# Changing a nanobody at an arginine-rich site on Hfq

A lone glutamate sits amid a run of arginines, where a helix of the bacterial RNA-binding protein Hfq gives way to a loop. That stretch lay at the center of the site for a 122-residue nanobody. All structures and binding effects here were predicted by a model, and experiments might tell a different story.

Hfq target: MSKQMVNVQDQFLNRIRRERIRVTIDLVSGSRGEGMVTSFDNFCLILNDGYTSHLIYKHAVSMISPQGDGTGGLKNFGVESGFETSS

Starting nanobody: QVQLVESGGGLVQAGASLRLSCAASGSLDNIEILNMGWYRQAPGKQRELVAAISTSGGYTNYADSVKGRFTISRDRAKNMVYLQMNSLKPEDTAVYYCNFYLESGDDVYDSWGQGTQVTVSS

This is the structural model for those sequences.
Amino acid sequence: MSKQMVNVQDQFLNRIRRERIRVTIDLVSGSRGEGMVTSFDNFCLILNDGYTSHLIYKHAVSMISPQGDGTGGLKNFGVESGFETSS
Amino acid sequence: QVQLVESGGGLVQAGASLRLSCAASGSLDNIEILNMGWYRQAPGKQRELVAAISTSGGYTNYADSVKGRFTISRDRAKNMVYLQMNSLKPEDTAVYYCNFYLESGDDVYDSWGQGTQVTVSS
Repeated sequence: MSKQMVNVQDQFLNRIRRERIRVTIDLVSGSRGEGMVTSFDNFCLILNDGYTSHLIYKHAVSMISPQGDGTGGLKNFGVESGFETSS
Repeated sequence: QVQLVESGGGLVQAGASLRLSCAASGSLDNIEILNMGWYRQAPGKQRELVAAISTSGGYTNYADSVKGRFTISRDRAKNMVYLQMNSLKPEDTAVYYCNFYLESGDDVYDSWGQGTQVTVSS
């Protein structure tokens, strides 16, 4: 019985792109970028820093970190706190 | 057709506080609010982000120039977003625009308010 595999990279990138969550991207080179991920594919992402768009190859990325506090919890990226109503 | 209406702007002295409010009017049926924010534009300058809050997870993003002085918040039940502006400086003088980033079906788009003037005298 096969199960659909979850691609955490795509889920993470889709969430930050869709909700315009600003990120810090650390490159393996030691360089750091900040901005909005506006698009991505299997190999690359586009980071817009407010001045220009940068094509960044995913294999050059060490870490992508959401900026801000993210008060909604830590389990899955963007999980909100338990005081909010469901509907 | 979502319309945004800002309020709370005005003329204040340096060091004062203001609270901006933004209310959505019109039907929000089948519309998801992805992000809400405040932008500002001073004469002769480009519109810049001041603060934004993501709907899922509540991630906030502030311009460096306002960190520690401004706080964005929302009222989910009323579809309102607020900007508490403390320790105002003359450099904060601008027209402040409310922005909602919306999804309706497959379409994603920004909705903007008309703007509210904030003037900070030295």

Residues are numbered sequentially along each chain, without an antibody numbering scheme. Hfq's helix carried Arg15, Arg17, Arg18 and Glu19, and the loop continued with Arg20, Ile21 and Arg22. The nanobody approached with its three binding loops, CDR1, CDR2 and CDR3. Each trial altered the parent sequence, meaning the best design so far, and was compared with it.

## Trial 1: glutamine in place of Tyr101

Glutamine in place of Tyr101, in CDR3, was expected to hurt binding. The tyrosine had packed against Hfq's Arg20, and without it the nanobody could not be placed reliably. An aromatic ring offers arginine a broad, flat surface, which a flexible amide probably could not match.

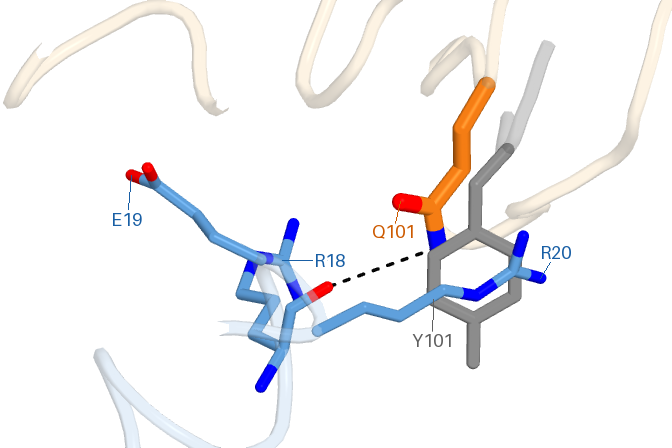
Glutamine (orange) in place of Tyr101 (gray), with Hfq's Arg18, Glu19 and Arg20 (blue). Throughout, dashed lines are the polar contacts of just the one model drawn; some don't hold up in repeat predictions, and the text doesn't count them.

## Trial 2: glycine in place of Thr55, leucine in place of Gly57, glutamate in place of Val108

Together, these changes were expected to hurt. In CDR2, Thr55 had only grazed Hfq's Glu19 and Glu80, while the backbone of Gly57 hydrogen-bonded to that same Glu80. Val108, in CDR3, had no lasting contact. The variant had no dependable binding position, and no single change could be blamed.

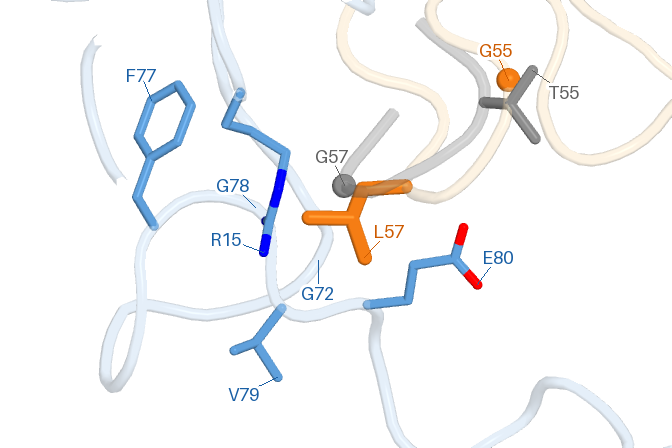
Leucine in place of Gly57 and glycine in place of Thr55, overlaid on the parent's pose, with Hfq's Arg15, Phe77 and Glu80.

## Trial 3: tryptophan in place of Tyr101

With tryptophan in place of Tyr101, the change was expected to hurt. Tyrosine's packing on Hfq's Arg20 gave way to an uncertain complex. Aromatic character alone was apparently insufficient, perhaps because the larger double ring fitted poorly.

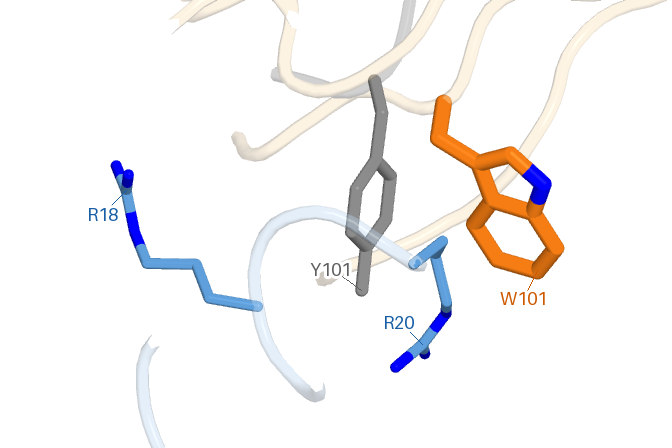
Tryptophan in place of Tyr101, with Hfq's Arg18 and Arg20.

## Trial 4: glutamate in place of Leu34, aspartate in place of Ser56, isoleucine in place of Thr60

This combination was expected to hurt, and it yielded no trustworthy pose. Leu34 of CDR1 had rested on Hfq's Arg18, Ser56 had bonded through its backbone to Hfq's Glu19, and Thr60 had brushed the target loop from Gln67 to Asp69. New acids near the target's glutamate may have been repelled, though the changes were not tested separately.

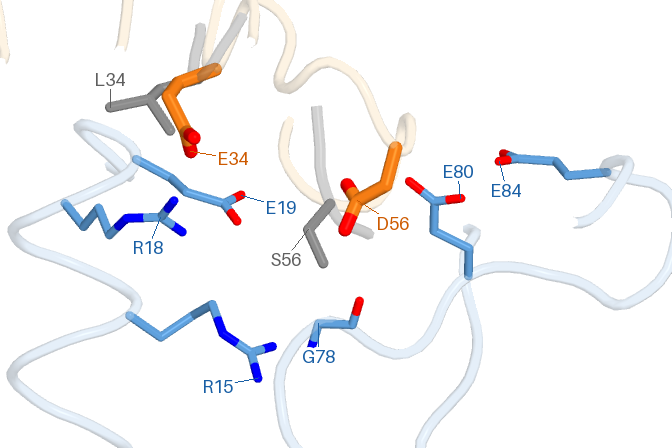
Aspartate in place of Ser56 and glutamate in place of Leu34, overlaid on the parent's pose, with Hfq's Arg18, Glu19 and Glu80.

## Trial 5: valine in place of Leu34, asparagine in place of Gly58, serine in place of Thr60

These three changes were expected to hurt binding. Leu34 had packed on Hfq's Arg18, whereas Gly58 and Thr60 had merely skimmed the target loop between Gln67 and Thr71. The variant's placement was unresolved. Valine's shorter reach or the loss of glycine's flexibility could have contributed.

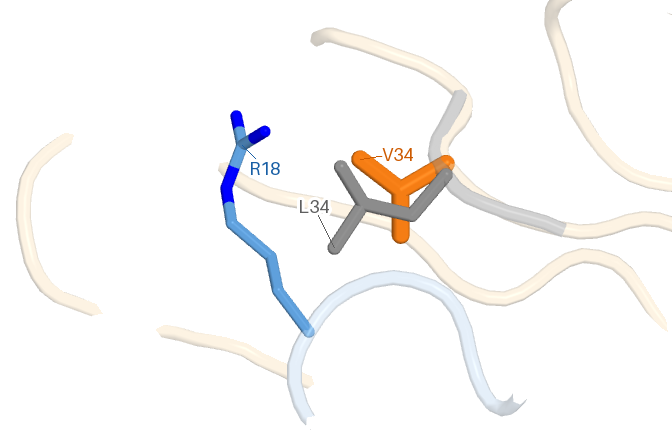
Valine in place of Leu34, overlaid on the parent's pose, with Hfq's Arg18.

## Trial 6: alanine in place of Asp110

Alanine in place of Asp110, in CDR3, was expected to hurt. The aspartate had formed a salt bridge, a close pairing of opposite charges, with Hfq's Arg20. Alanine cannot do this, and the loss of a well-defined complex suggested that the bridge helped anchor the loop.

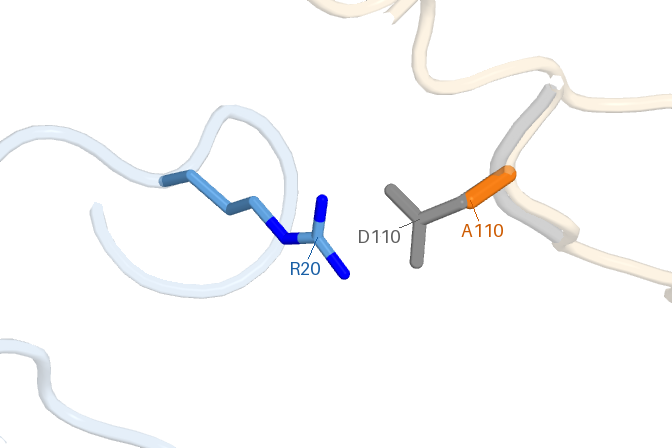
Alanine in place of Asp110, overlaid on the parent's pose, with Hfq's Arg20.

## Trial 7: histidine in place of Thr55

Putting histidine in place of Thr55 was expected to hurt, leaving the binding position unclear. Threonine had scarcely touched Hfq's Glu19 and Glu80, so the contacts offered little explanation.

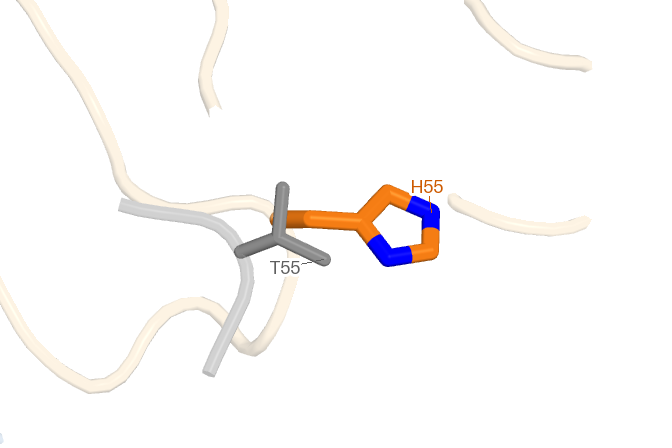
Histidine in place of Thr55, overlaid on the parent's pose, with no Hfq residue close enough to draw.

## Trial 8: phenylalanine in place of Leu34

Phenylalanine in place of Leu34 was expected to hurt. Leucine had lain against Hfq's Arg18, but the variant found no convincing position. Both side chains are hydrophobic, so shape probably mattered here.

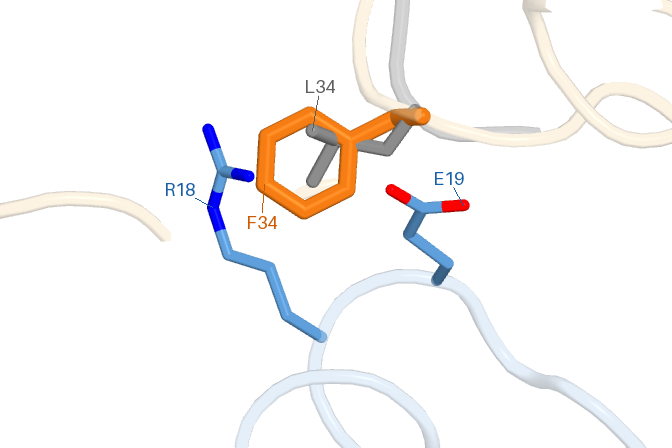
Phenylalanine in place of Leu34, overlaid on the parent's pose, with Hfq's Arg18 and Glu19.

## Trial 9: arginine in place of Tyr101

With arginine in place of Tyr101, the change was expected to hurt. It traded the ring that packed on Hfq's Arg20 for a positive charge beside an already positive patch, which may explain why no reliable complex emerged.

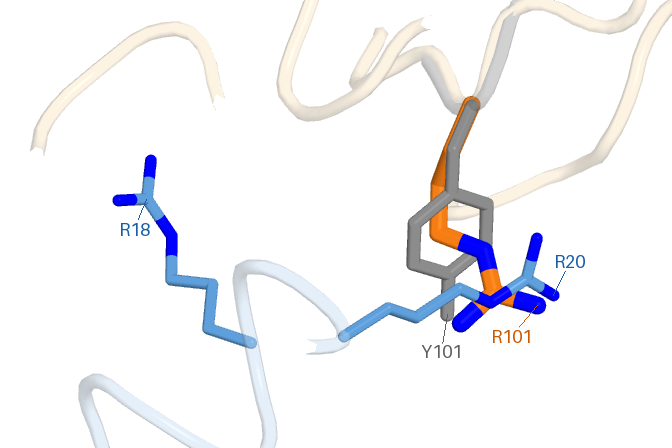
Arginine in place of Tyr101, overlaid on the parent's pose, with Hfq's Arg18 and Arg20.

## Trial 10: glutamate in place of Val108

On its own, glutamate in place of Val108 was expected to help. Valine had made no steady contact, whereas glutamate formed a salt bridge with Hfq's Arg17. The nanobody's Tyr59 also gained packing on Hfq's Leu74. Pairing another target arginine with an acid was the likely benefit, one that the accompanying changes in trial 2 had apparently masked. This variant became the parent sequence.

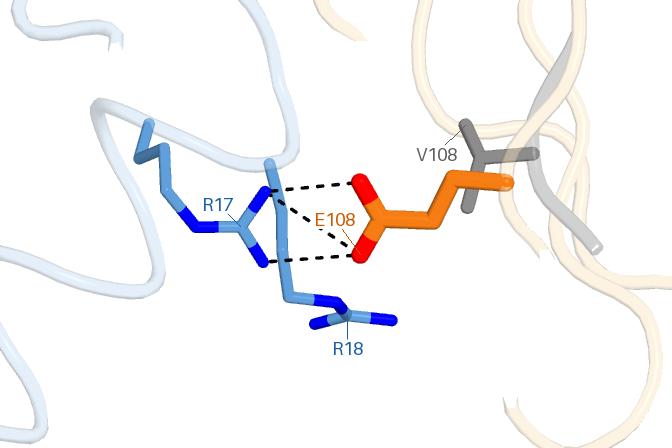
Glutamate in place of Val108, with Hfq's Arg17 and Arg18.

## Trial 11: tyrosine in place of Gly57

Tyrosine in place of Gly57 was expected to help. In this parent, the glycine had made only backbone hydrogen bonds, to Hfq's Thr71. Tyrosine hydrogen-bonded to Hfq's Arg15 and packed against that residue and the target's Glu19, Ile21, Leu74 and Phe83. The nanobody's Leu34 also gained contact with Hfq's Glu19.

A ring with a polar tip seemed well suited to this mix of oily and charged neighbors. The change was carried forward alongside Glu108.

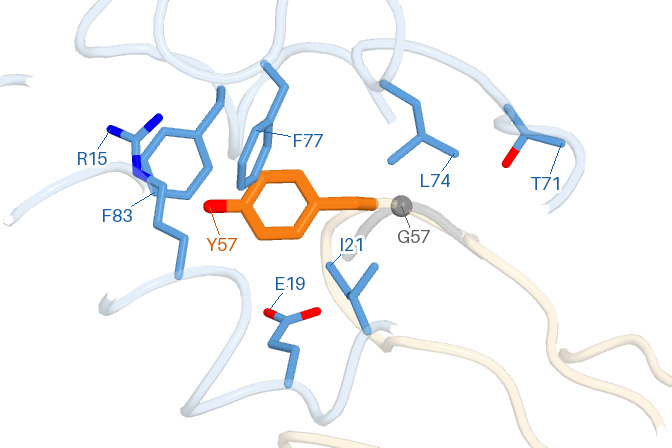
Tyrosine in place of Gly57, with Hfq's Arg15, Glu19, Ile21, Leu74 and Phe83.

## Trial 12: glutamine in place of Asn35, asparagine in place of Ser56, arginine in place of Ser104

As a group, these changes were expected to help. In CDR1, Asn35 had hydrogen-bonded to the backbone of Hfq's Glu19; the longer glutamine bonded to the backbone of Hfq's Arg20 instead and packed against that residue. Asn56 kept serine's hydrogen bonds to Hfq's Glu19 and added packing. Position 104, in CDR3, had no lasting contact before or after.

Slightly longer polar side chains may have given a snugger fit, but no change could be credited individually. All three entered the parent sequence.

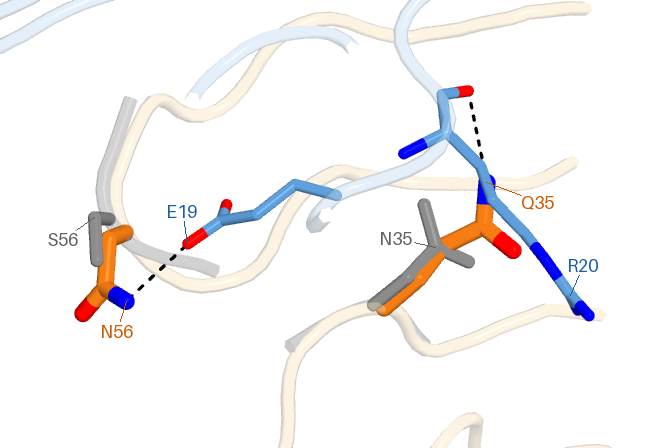
Asparagine in place of Ser56 and glutamine in place of Asn35, with Hfq's Glu19 and Arg20.

## Trial 13: threonine in place of Leu34, tyrosine in place of Ser54, asparagine in place of Tyr57

This set was expected to hurt badly. Leu34 had packed on Hfq's Arg18 and Glu19. Ser54 had bonded to that glutamate and touched Hfq's Ile21, while Tyr57 had spanned the target's helix and its loop around Leu74. No credible pose remained. Shrinking two packing residues while enlarging a closely placed serine could have spoiled the fit in several ways.

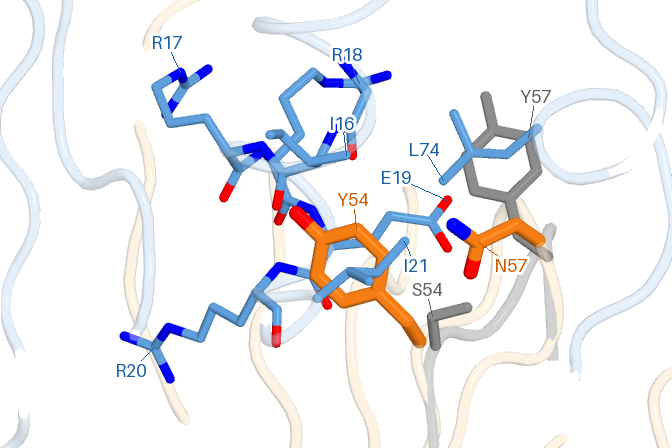
Asparagine in place of Tyr57 and tyrosine in place of Ser54, overlaid on the parent's pose, with Hfq's Arg15, Glu19, Ile21 and Leu74.

## Trial 14: tryptophan in place of Leu34, lysine in place of Asn61, leucine in place of Glu103

Combined, these changes were expected to hurt by a wide margin. Leu34 had lain on Hfq's Arg18 and Glu19, Asn61 on Hfq's Arg22, and Glu103 had formed a salt bridge with the target's Arg18. The variant could not be positioned with confidence. Added bulk, a new positive charge near an arginine and a lost salt bridge were all plausible causes.

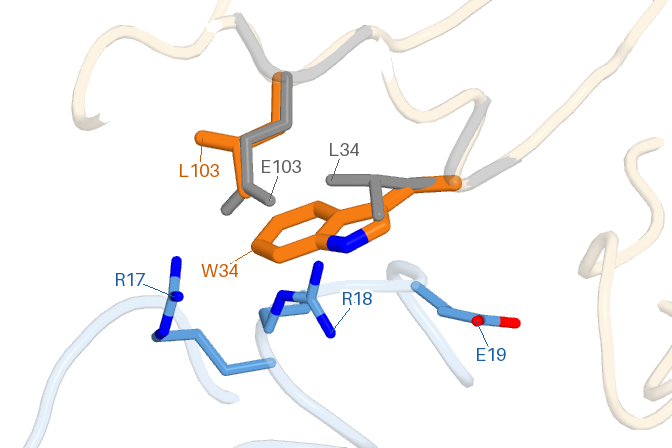
Tryptophan in place of Leu34 and leucine in place of Glu103, overlaid on the parent's pose, with Hfq's Arg17, Arg18 and Glu19.

## Trial 15: valine in place of Tyr101

Valine in place of Tyr101 was expected to hurt. It still packed on Hfq's Arg20, but the nanobody's Gln35 lost its own packing on that arginine. Tyrosine's size and shape may have held the arginine where both binder residues could reach it.

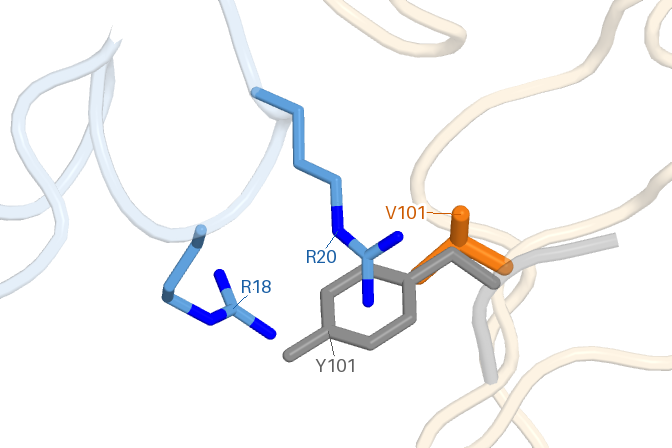
Valine in place of Tyr101, with Hfq's Arg18 and Arg20.

## Trial 16: lysine in place of Asp110

Reversing a charge, with lysine in place of Asp110, was expected to hurt. The salt bridge to Hfq's Arg20 gave way to two positive groups lying close together. Along with the alanine result, this pointed to a need for negative charge here.

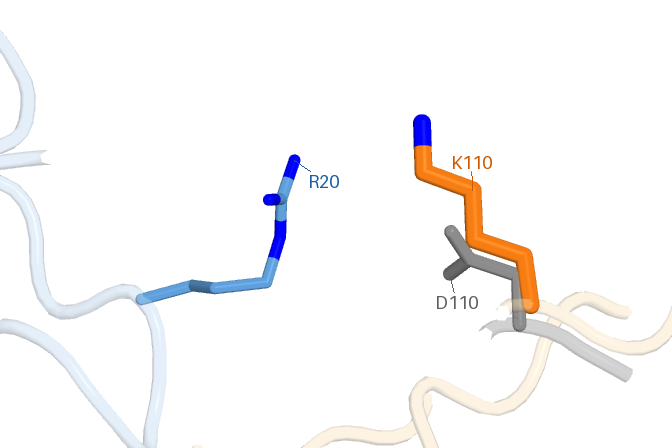
Lysine in place of Asp110, with Hfq's Arg20.

## Trial 17: leucine in place of Gln35, leucine in place of Asn56, phenylalanine in place of Tyr101

Taken together, these changes were expected to hurt severely. Gln35 and Asn56 had hydrogen-bonded to Hfq's Arg20 backbone and Glu19, respectively, and Tyr101 had packed on the same arginine. The variant lacked a dependable pose. Leucine side chains cannot form hydrogen bonds, a likely cost, while the effect of removing tyrosine's hydroxyl could not be separated out.

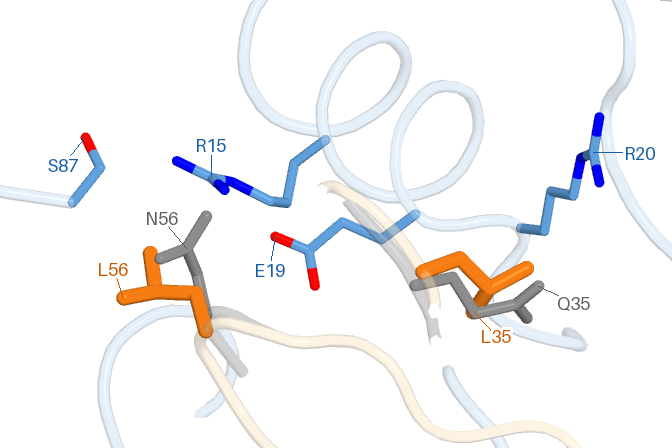
Leucine in place of both Asn56 and Gln35, with Hfq's Arg15, Glu19 and Arg20.

## The resulting design

The best design came from trial 12 and differed from the start at Gln35, Asn56, Tyr57, Arg104 and Glu108. It was predicted to bind far better than the starting nanobody, with moderate confidence in the modelled interface.

Final nanobody: QVQLVESGGGLVQAGASLRLSCAASGSLDNIEILQMGWYRQAPGKQRELVAAISTNYGYTNYADSVKGRFTISRDRAKNMVYLQMNSLKPEDTAVYYCNFYLERGDDEYDSWGQGTQVTVSS

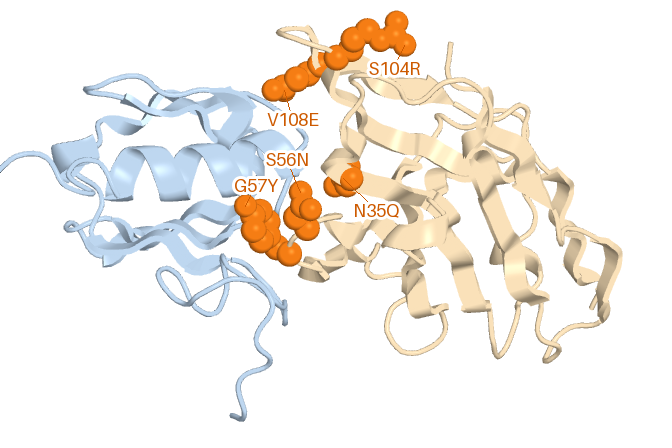
The whole final complex, with Hfq pale blue, the nanobody pale orange and the side chains that differ from the start as orange spheres.

## What this site wants from a binder

The predictions favored acids facing Hfq's arginines: binder Glu108 at Arg17, Glu32 and Glu103 at Arg18, and Asp110 at Arg20. Single changes supported the roles of Glu108 and Asp110, while the other pairs rested mainly on modelled contacts.

They also favored packing residues of particular shapes. Binder Tyr101 suited the target's Arg20, and Leu34 its Arg18 and Glu19. Tyr57 covered the mixed surface around Hfq's Arg15, Ile21 and Leu74, with Tyr59 packing alongside. Around Hfq's Glu19 and the Arg20 backbone, the preferred design used neutral hydrogen-bonding side chains: Gln35, Ser54 and Asn56.

The predictions disfavored removing or reversing the charge at binder position 110, every replacement tried for Tyr101, phenylalanine at 34 and histidine at 55. Combinations that put acids or leucines near Hfq's Glu19, or a bulky ring at binder position 54, also fared poorly, although the individual changes remained untested.